# Side-chain swaps in a nanobody against an ExeA family protein

Target, an ExeA family protein from Streptomyces fradiae: MIDRVQGYFGFTRVPFGRDLAPSMKHQHHSHREAAARIAWCINNRAFGVVTGEVGSGKTVALKGAVASLDPARFTVIYQPNPEVGMRGLYDRIVTALGGTPKFHLAALAAQASAALATEVDERGRTSAVVIDESHLLDHHELDAIRNLTNYDMDSTTPFAVLLIGQPTLRKRMKHGVLAALDQRISVNYQMPTVTRRRAPVTSSTTSRSPAVRAPCSPTTPSN

Starting nanobody, numbered sequentially along the chain: QVQLVETGGGSVQAGDSLTLSCAASERNDDTVAMGWYRQVPGKEREPVAALNLVLDYTNYADSVEGRFTISRDNAKNTMYLRMSSLKPEDTAVYYCAARPLIPRRGNYAYWGQGTQVTVSS

Computed backbone of the complex, before any changes:
């Protein structure tokens, strides 16, 4: 595995809020913040969730994070439509890592797991499995993803998982059957809502002090 | 498939400037980053400069920051590396690379053929 930071462009150089040029727009700031969190998730082989409404910039943030990754050290496996099911995901993993998908599902699932581990063990490359539209995953599919990540505390996952979807994804993951998966989430970010009107600019009624609270702009509450 | 062609390499004296070009055979909407790498014989290929096409920012290796500038001409589908204040230790084969969002069968980047830059004392 490469442990040199010098060959690593994206994570050390992705601008954050304080590093942004003064002329940058709010959307660029939130996209860069989300991208930095996605890149951190991938670099640490973590489990992450990024949520946001349609048009909030989730895909831009993902693409920007991928653009920051060293292709010699990271491979991104992108599943744009989970409705093709777990077979479709396993097939995409195997194909992206250079394999020929096996016919039988149980063999294909084992093949996908082995390919993810082999990528790290033999090539020193971390895979990131990114599932878009994850709010469309059903309960069984989310459980299968949990099993793929090997949620035992003594096991190290050789790859990152990133779920990207609409805000309802977070609510569904708090159900008891999925609580073990929810506890494994290391990155959890909700994109602010993109509107033509920002937070109210002049009215104390809109904010007496909470002008920053635009409709559906619940950034992670700080405590 | 996207093909990358580097031009502009050559031999120069220390302190000189040189500009490398990387032309893509076609625009690929799936490309999210481009960059320059270099390789000295017997060593690993190392990153020099990168351009994030999605978030519009640049990164440089510490050894070249302040001296090299990466840029792009979208109309010509061409990326550039302007190298100033060249030093003998900048002597290498320089490669451009393009990063797609979705790799194909383990092919996670497209590379050019390389162009030699030689800097004499």
């Amino acid at each position: 595995m490469i442990d040199r930071v010098q060959g690593y462009f994206g994570f050390t150089r992705v601008p954050f809020g304080r590093d942004l040029a003064p002329s940058m727009k709010h959307q660029h700031h939130s996209h860069r913040e989300a991208a930095a969190r996605i890149a951190w998730c991938i670099n640490n082989r973590a489990f992450g969730v990024v949520t946001g409404e349609v048009g909030s910039g989730k895909t831009v943030a993902l693409k920007g994070a991928v653009a920051s990754l060293d292709p010699a050290r990271f491979t991104v496996i992108y599943q744009p439509n989970p409705e093709v099911g777990m077979r479709g995901l396993y097939d995409r993993i195997v194909t992206a890592l250079g394999g020929t998908p096996k016919f039988h599902l149980a063999a294909l699932a084992a093949q996908a797991s082995a390919a993810l581990a082999t990528e790290v063990d033999e090539r020193g490359r971390t895979s990131a499995v990114v599932i878009d539209e994850s709010h469309l995953l059903d309960h069984h599919e989310l459980d299968a993803i949990r099993n793929l990540t090997n949620y035992d505390m003594d096991s190290t996952t050789p790859f990152a998982v990133l779920l990207i979807g609409q805000p309802t994804l977070r609510k569904r993951m708090k159900h008891g059957v999925l609580a073990a998966l929810d506890q494994r989430i290391s990155v959890n970010y909700q994109m602010p809502t993109v509107t033509r009107r920002r937070a109210p600019v002049t009215s104390s009624t809109t904010s007496r002090s909470p002008a920053v609270r635009a409709p559906c702009s619940p950034t992670t509450p700080s405590n | 498939q996207v093909q990358l062609v580097e031009t502009g390499g050559g031999s120069v004296q220390a302190g000189d400037s040189l500009t490398l070009s990387c032309a893509a055979s076609e625009r690929n909407d799936d490309t999210v980053a481009m960059g320059w790498y270099r390789q000295v014989p017997g060593k690993e290929r190392e990153p020099v400069a990168a351009l994030n096409l999605v978030l519009d920012y640049t990164n440089y290796a510490d050894s070249v920051e302040g001296r090299f500038t990466i840029s792009r001409d979208n109309a010509k589908n061409t990326m550039y590396l302007r190298m100033s204040s060249l030093k003998p230790e900048d002597t290498a084969v320089y490669y451009c690379a393009a990063r797609p969002l979705i790799p194909r069968r383990g092919n996670y980047a497209y590379w050019g053929q390389g162009t030699q830059v030689t800097v004499s004392s």

All structures and binding outcomes here are computational predictions, not experimental measurements.

## Step 1: V32->W

Binder V32, in CDR1, rests against target A67. Predicted binding after V32->W is far worse than that of the running best, the starting design. The variant cannot be placed reliably on the target, possibly because the bulky indole does not fit where valine sits.

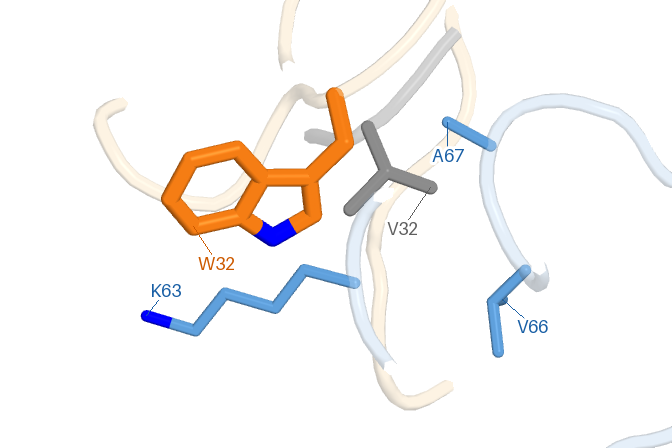
V32->W near target K63, V66 and A67, with the old side chain gray, the new one orange and target residues blue. Here and below, any dashes link polar atoms that lie close in one sampled model; only those that persist from model to model count as bonds in the text.

## Step 2: R99->F + P103->A

In CDR3, binder R99 hydrogen-bonds to the target's L69 backbone and touches its P71, while binder P103 has no steady partner. Given these swaps, the variant is expected to fall far short of the running best in binding. No dependable pose emerges. Losing the hydrogen bond or the proline's rigidity could matter, but the effects cannot be separated.

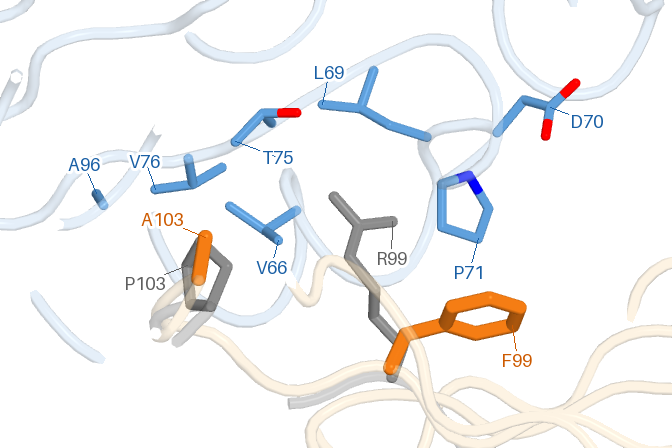
R99->F + P103->A, with target residues including V66, L69 and P71.

## Step 3: L101->Q

Binder L101, in CDR3, lies against target K63 and V66. The prediction flags L101->Q as probably far looser than the running best. Its placement is uncertain, but a polar amide likely suits the valine and the lysine's hydrocarbon stem poorly.

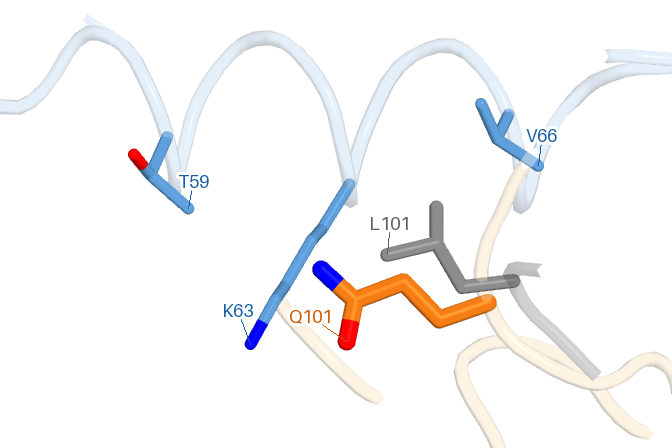
L101->Q laid onto the earlier design's pose, beside target T59, K63 and V66.

## Step 4: D56->G + P103->A

Binder D56, in CDR2, only grazes target H28 and R32, and binder P103 makes no lasting contact. Modelled binding after both swaps is better than that of the running best, and both are carried forward.

The pose shifts, yet neither new residue holds a steady contact, so their contacts do not explain the gain. Greater backbone freedom may let the loops settle differently.

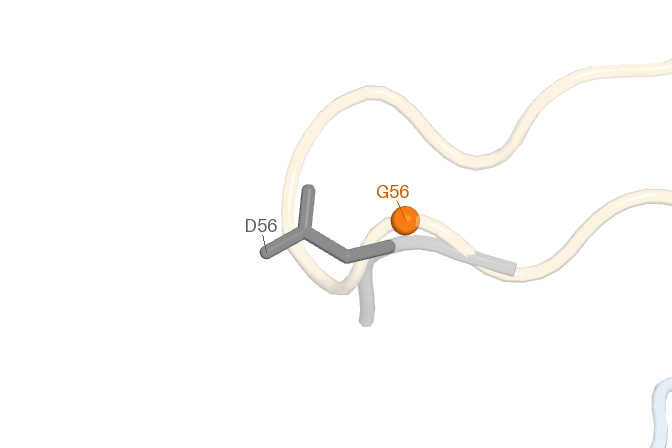
D56->G with the old binder laid onto the new pose and no target residue close enough to draw.

## Step 5: N28->T + R99->N

Binder N28, in CDR1, has no stable contact. Binder R99 now touches target F9, V66 and P71 and hydrogen-bonds to the target backbone at V66 and L69. With these swaps, the variant is expected to bind less well than the running best.

T28 stays unengaged, and N99 keeps only target P71. The shifted pose adds contacts elsewhere but loses hydrogen bonds from binder Y37 and Y108. Asparagine is plausibly too short to span the surface that arginine covers, although the swap at 28 may contribute.

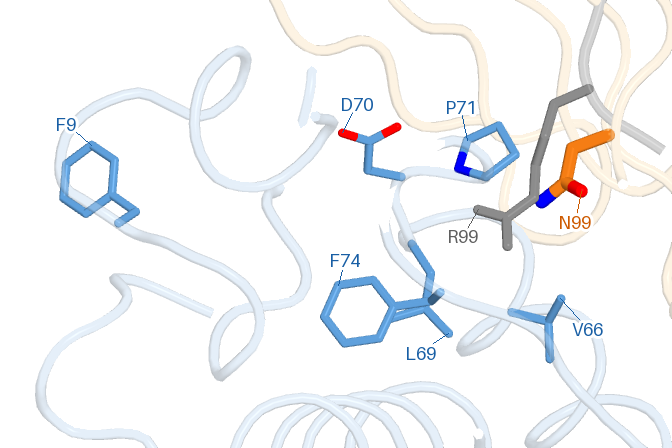
R99->N, with target residues including F9, V66, L69 and P71.

## Step 6: L55->N + Y57->F

In CDR2, binder L55 contacts target F16, R32 and G64, and binder Y57 lies along target V14 through G17 and R32. Computed binding after the pair is far worse than that of the running best. No trustworthy pose is found. Making position 55 polar may spoil nonpolar packing, but loss of the tyrosine hydroxyl cannot be excluded as a cause.

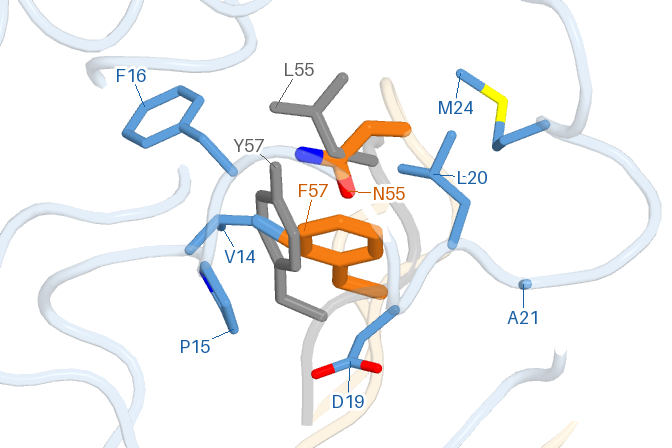
L55->N + Y57->F, with target residues including V14, P15, F16 and L20.

## Step 7: Y57->S + R99->V

Binder Y57 covers the target's V14 to G17 loop and R32, while binder R99 reaches target F9, V66, L69 and P71. Given both swaps, the variant is expected to trail the running best in binding.

S57 has no steady contact, and V99 retains only target P71. The pose moves, and binder Y37 trades its hydrogen bond to the target's F9 backbone for one to target D70. Both smaller side chains give up contact area, so either could account for the decline.

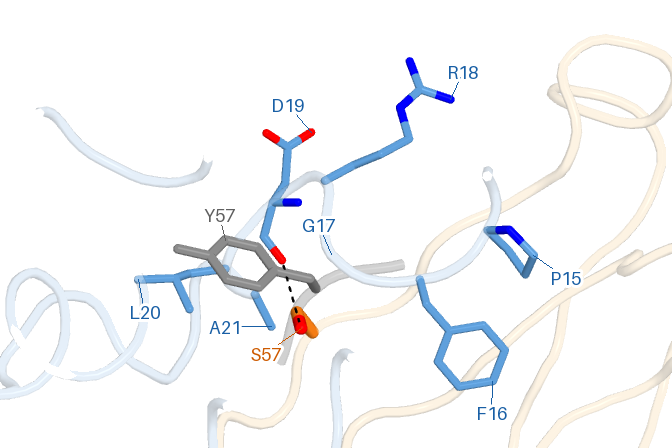
Y57->S beside the target stretch from P15 to A21.

## Step 8: L101->F

Binder L101 still meets target K63 and V66. L101->F is predicted to be probably tighter than the running best, and is carried forward.

F101 keeps both contacts and adds target L62 and Y78. This lone swap earns the credit, and the ring likely fills more of the nonpolar surface between helix and strand. That reading also fits the poor result with glutamine in step 3.

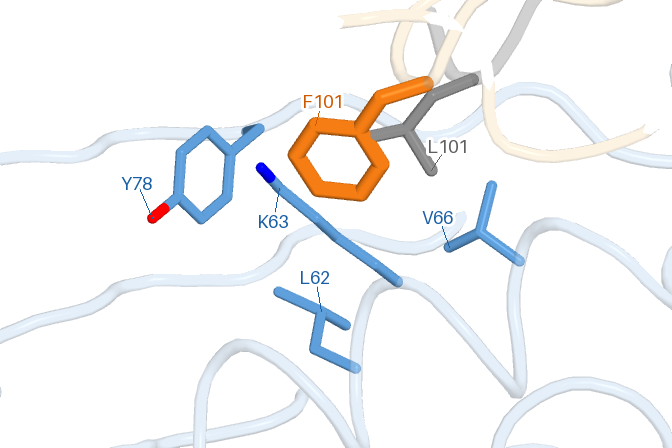
L101->F among target L62, K63, V66 and Y78.

## Step 9: N52->V

Binder N52, in CDR2, hydrogen-bonds to the target's G64 backbone and S68, and touches its A67. Predicted binding after N52->V is worse than that of the running best.

V52 keeps only the A67 contact. In the altered pose, binder V54 leaves target G64, while binder D29 and T58 gain backbone hydrogen bonds. Valine's side chain cannot hydrogen-bond, which suggests that the amide helps fix CDR2 against this helix.

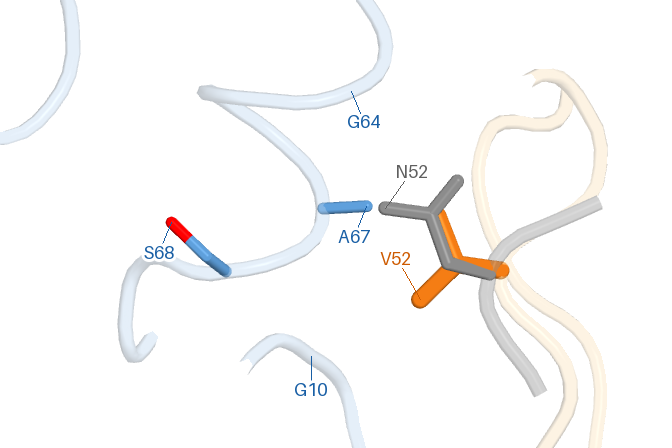
N52->V near target G10, G64, A67 and S68.

## Step 10: G56->H + F101->L

Binder G56 lightly brushes target D19, L20 and M24, and binder F101 contacts target L62, K63, V66 and Y78. With these swaps, expected binding falls far short of the running best.

L101 holds only target V66, and H56 meets target P215. The binder shifts, and its N52 loses the bond to target S68. Undoing step 8 probably explains part of the drop, and histidine may also crowd the nearby target loop.

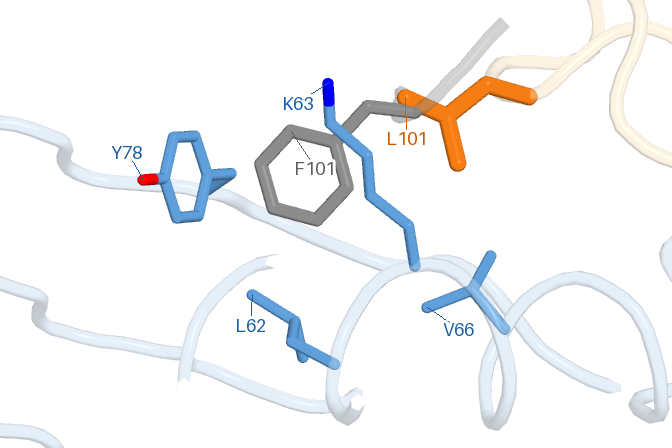
F101->L among target L62, K63, V66 and Y78.

## Step 11: V54->D + N59->V

In CDR2, binder V54 touches target V60, K63 and G64, while binder N59 touches target F11 and hydrogen-bonds to target T12. The prediction flags this pair as probably indistinguishable from the running best, which stays unchanged.

D54 retains target V60 and K63, and V59 retains target F11. As the pose adjusts, binder R99 gains a hydrogen bond to the target's A67 backbone and binder N52 loses its bond to target S68. Gains and losses may cancel, with the nearby lysine perhaps making aspartate tolerable.

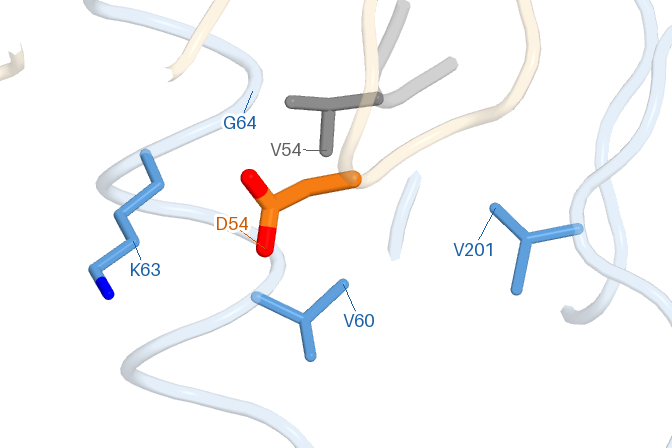
V54->D near target V60, K63, G64 and V201.

## Step 12: R99->F + G106->N

Binder R99 contacts target F9, V66 and P71 and bonds to the target backbone at V66 and L69. Binder G106, also in CDR3, has no regular partner. Computed binding after these swaps is better than that of the running best, and both are carried forward.

F99 sits against target F9 and P71 without the hydrogen bonds, and N106 remains unengaged. Binder E65 gains a salt bridge to target R13, and binder P47 and R105 reach target G10 and L97, respectively. The ring may suit this nonpolar patch, though neither swap is isolated. F99 and A103 together fare badly in step 2, so their effect appears to depend on the surrounding sequence.

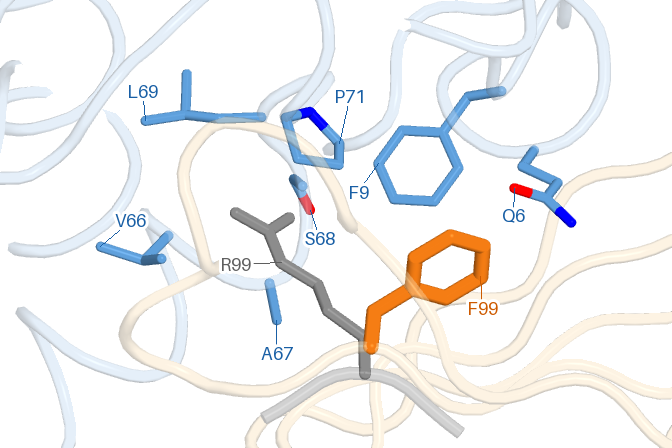
R99->F, with target residues including F9, V66, L69 and P71.

## Step 13: L55->D + T58->R

Binder L55 now touches target G64, and binder T58, also in CDR2, hydrogen-bonds to the target's D19 backbone through its own backbone and side chain. Given these swaps, the variant is expected to bind far less well than the running best.

The pose changes, with D55 against target F16 and M24 and R58 lacking a steady contact. Binder N52 loses target G64 and A67. A charge beside nonpolar residues and the lost threonine bonds are both plausible causes.

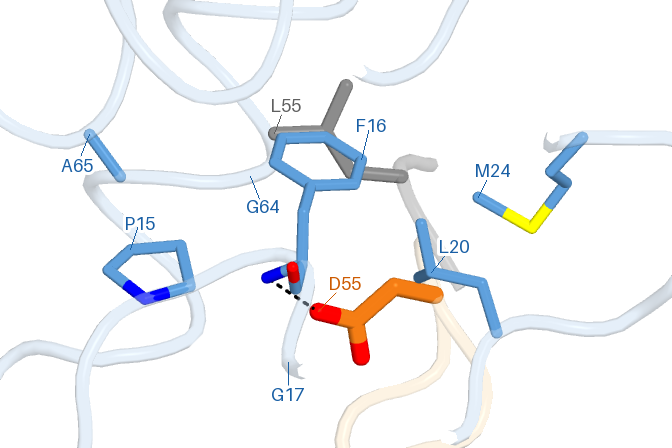
L55->D, with target residues including F16, M24 and G64.

## Step 14: T31->I + R104->S

Neither binder T31 in CDR1 nor binder R104 in CDR3 contacts the target consistently. The pair is modelled as probably indistinguishable from the running best and is not kept. The new residues are also unengaged, which likely explains the tolerance. The salt bridge from binder E65 to target R13 disappears, suggesting that it is dispensable.

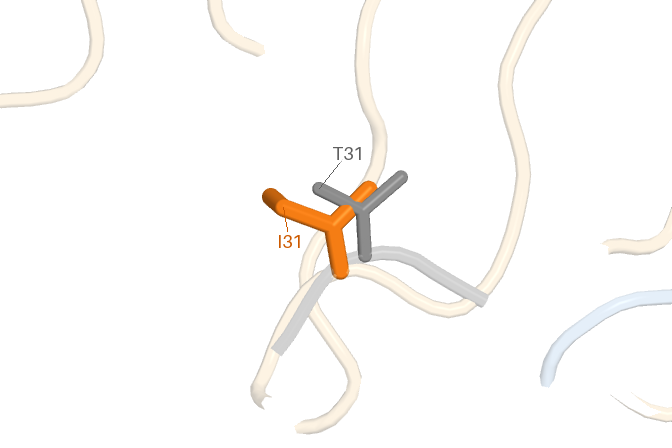
T31->I, with no target residue close enough to draw.

## The overall best design

The best design comes from step 12 and carries D56->G + R99->F + L101->F + P103->A + G106->N. It is predicted to bind far better than the starting nanobody, with a confidently modelled interface.

Final sequence: QVQLVETGGGSVQAGDSLTLSCAASERNDDTVAMGWYRQVPGKEREPVAALNLVLGYTNYADSVEGRFTISRDNAKNTMYLRMSSLKPEDTAVYYCAAFPFIARRNNYAYWGQGTQVTVSS

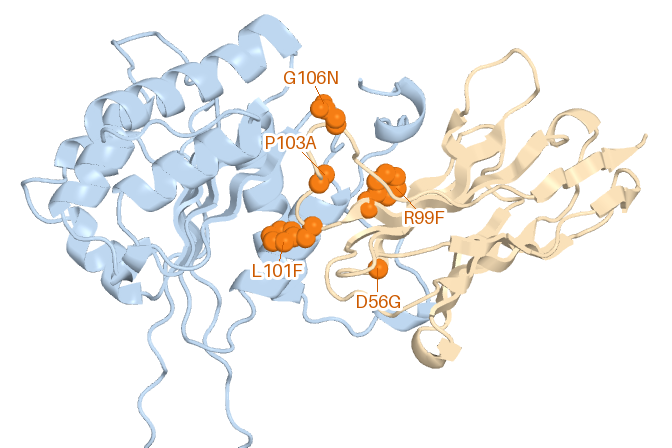
The final complex, with the target pale blue, the binder pale orange and side chains that differ from the start as orange spheres.

## What the target wants from a binder

In CDR3, the predictions most clearly favor phenylalanine at binder position 101, against target L62, K63, V66 and Y78. At binder position 99, they favor a side chain large enough to reach both target F9 and P71: arginine or, in the final sequence context, phenylalanine.

In CDR2, they favor hydrogen-bonding N52 against target G64 and S68. On the weaker evidence of paired swaps, they also favor nonpolar L55, small G56, aromatic Y57 against target F16, L20 and R32, and T58 bonded to the target's D19 backbone.

The predictions disfavor tryptophan at binder position 32, valine at 52 and glutamine at 101. Variants with a polar residue at 55, larger residues at 56 or 58, or short ones at 57 or 99 also lose ground, always alongside another swap. Binder positions 31, 54, 59 and 104 tolerate the pairs tried without a predicted gain.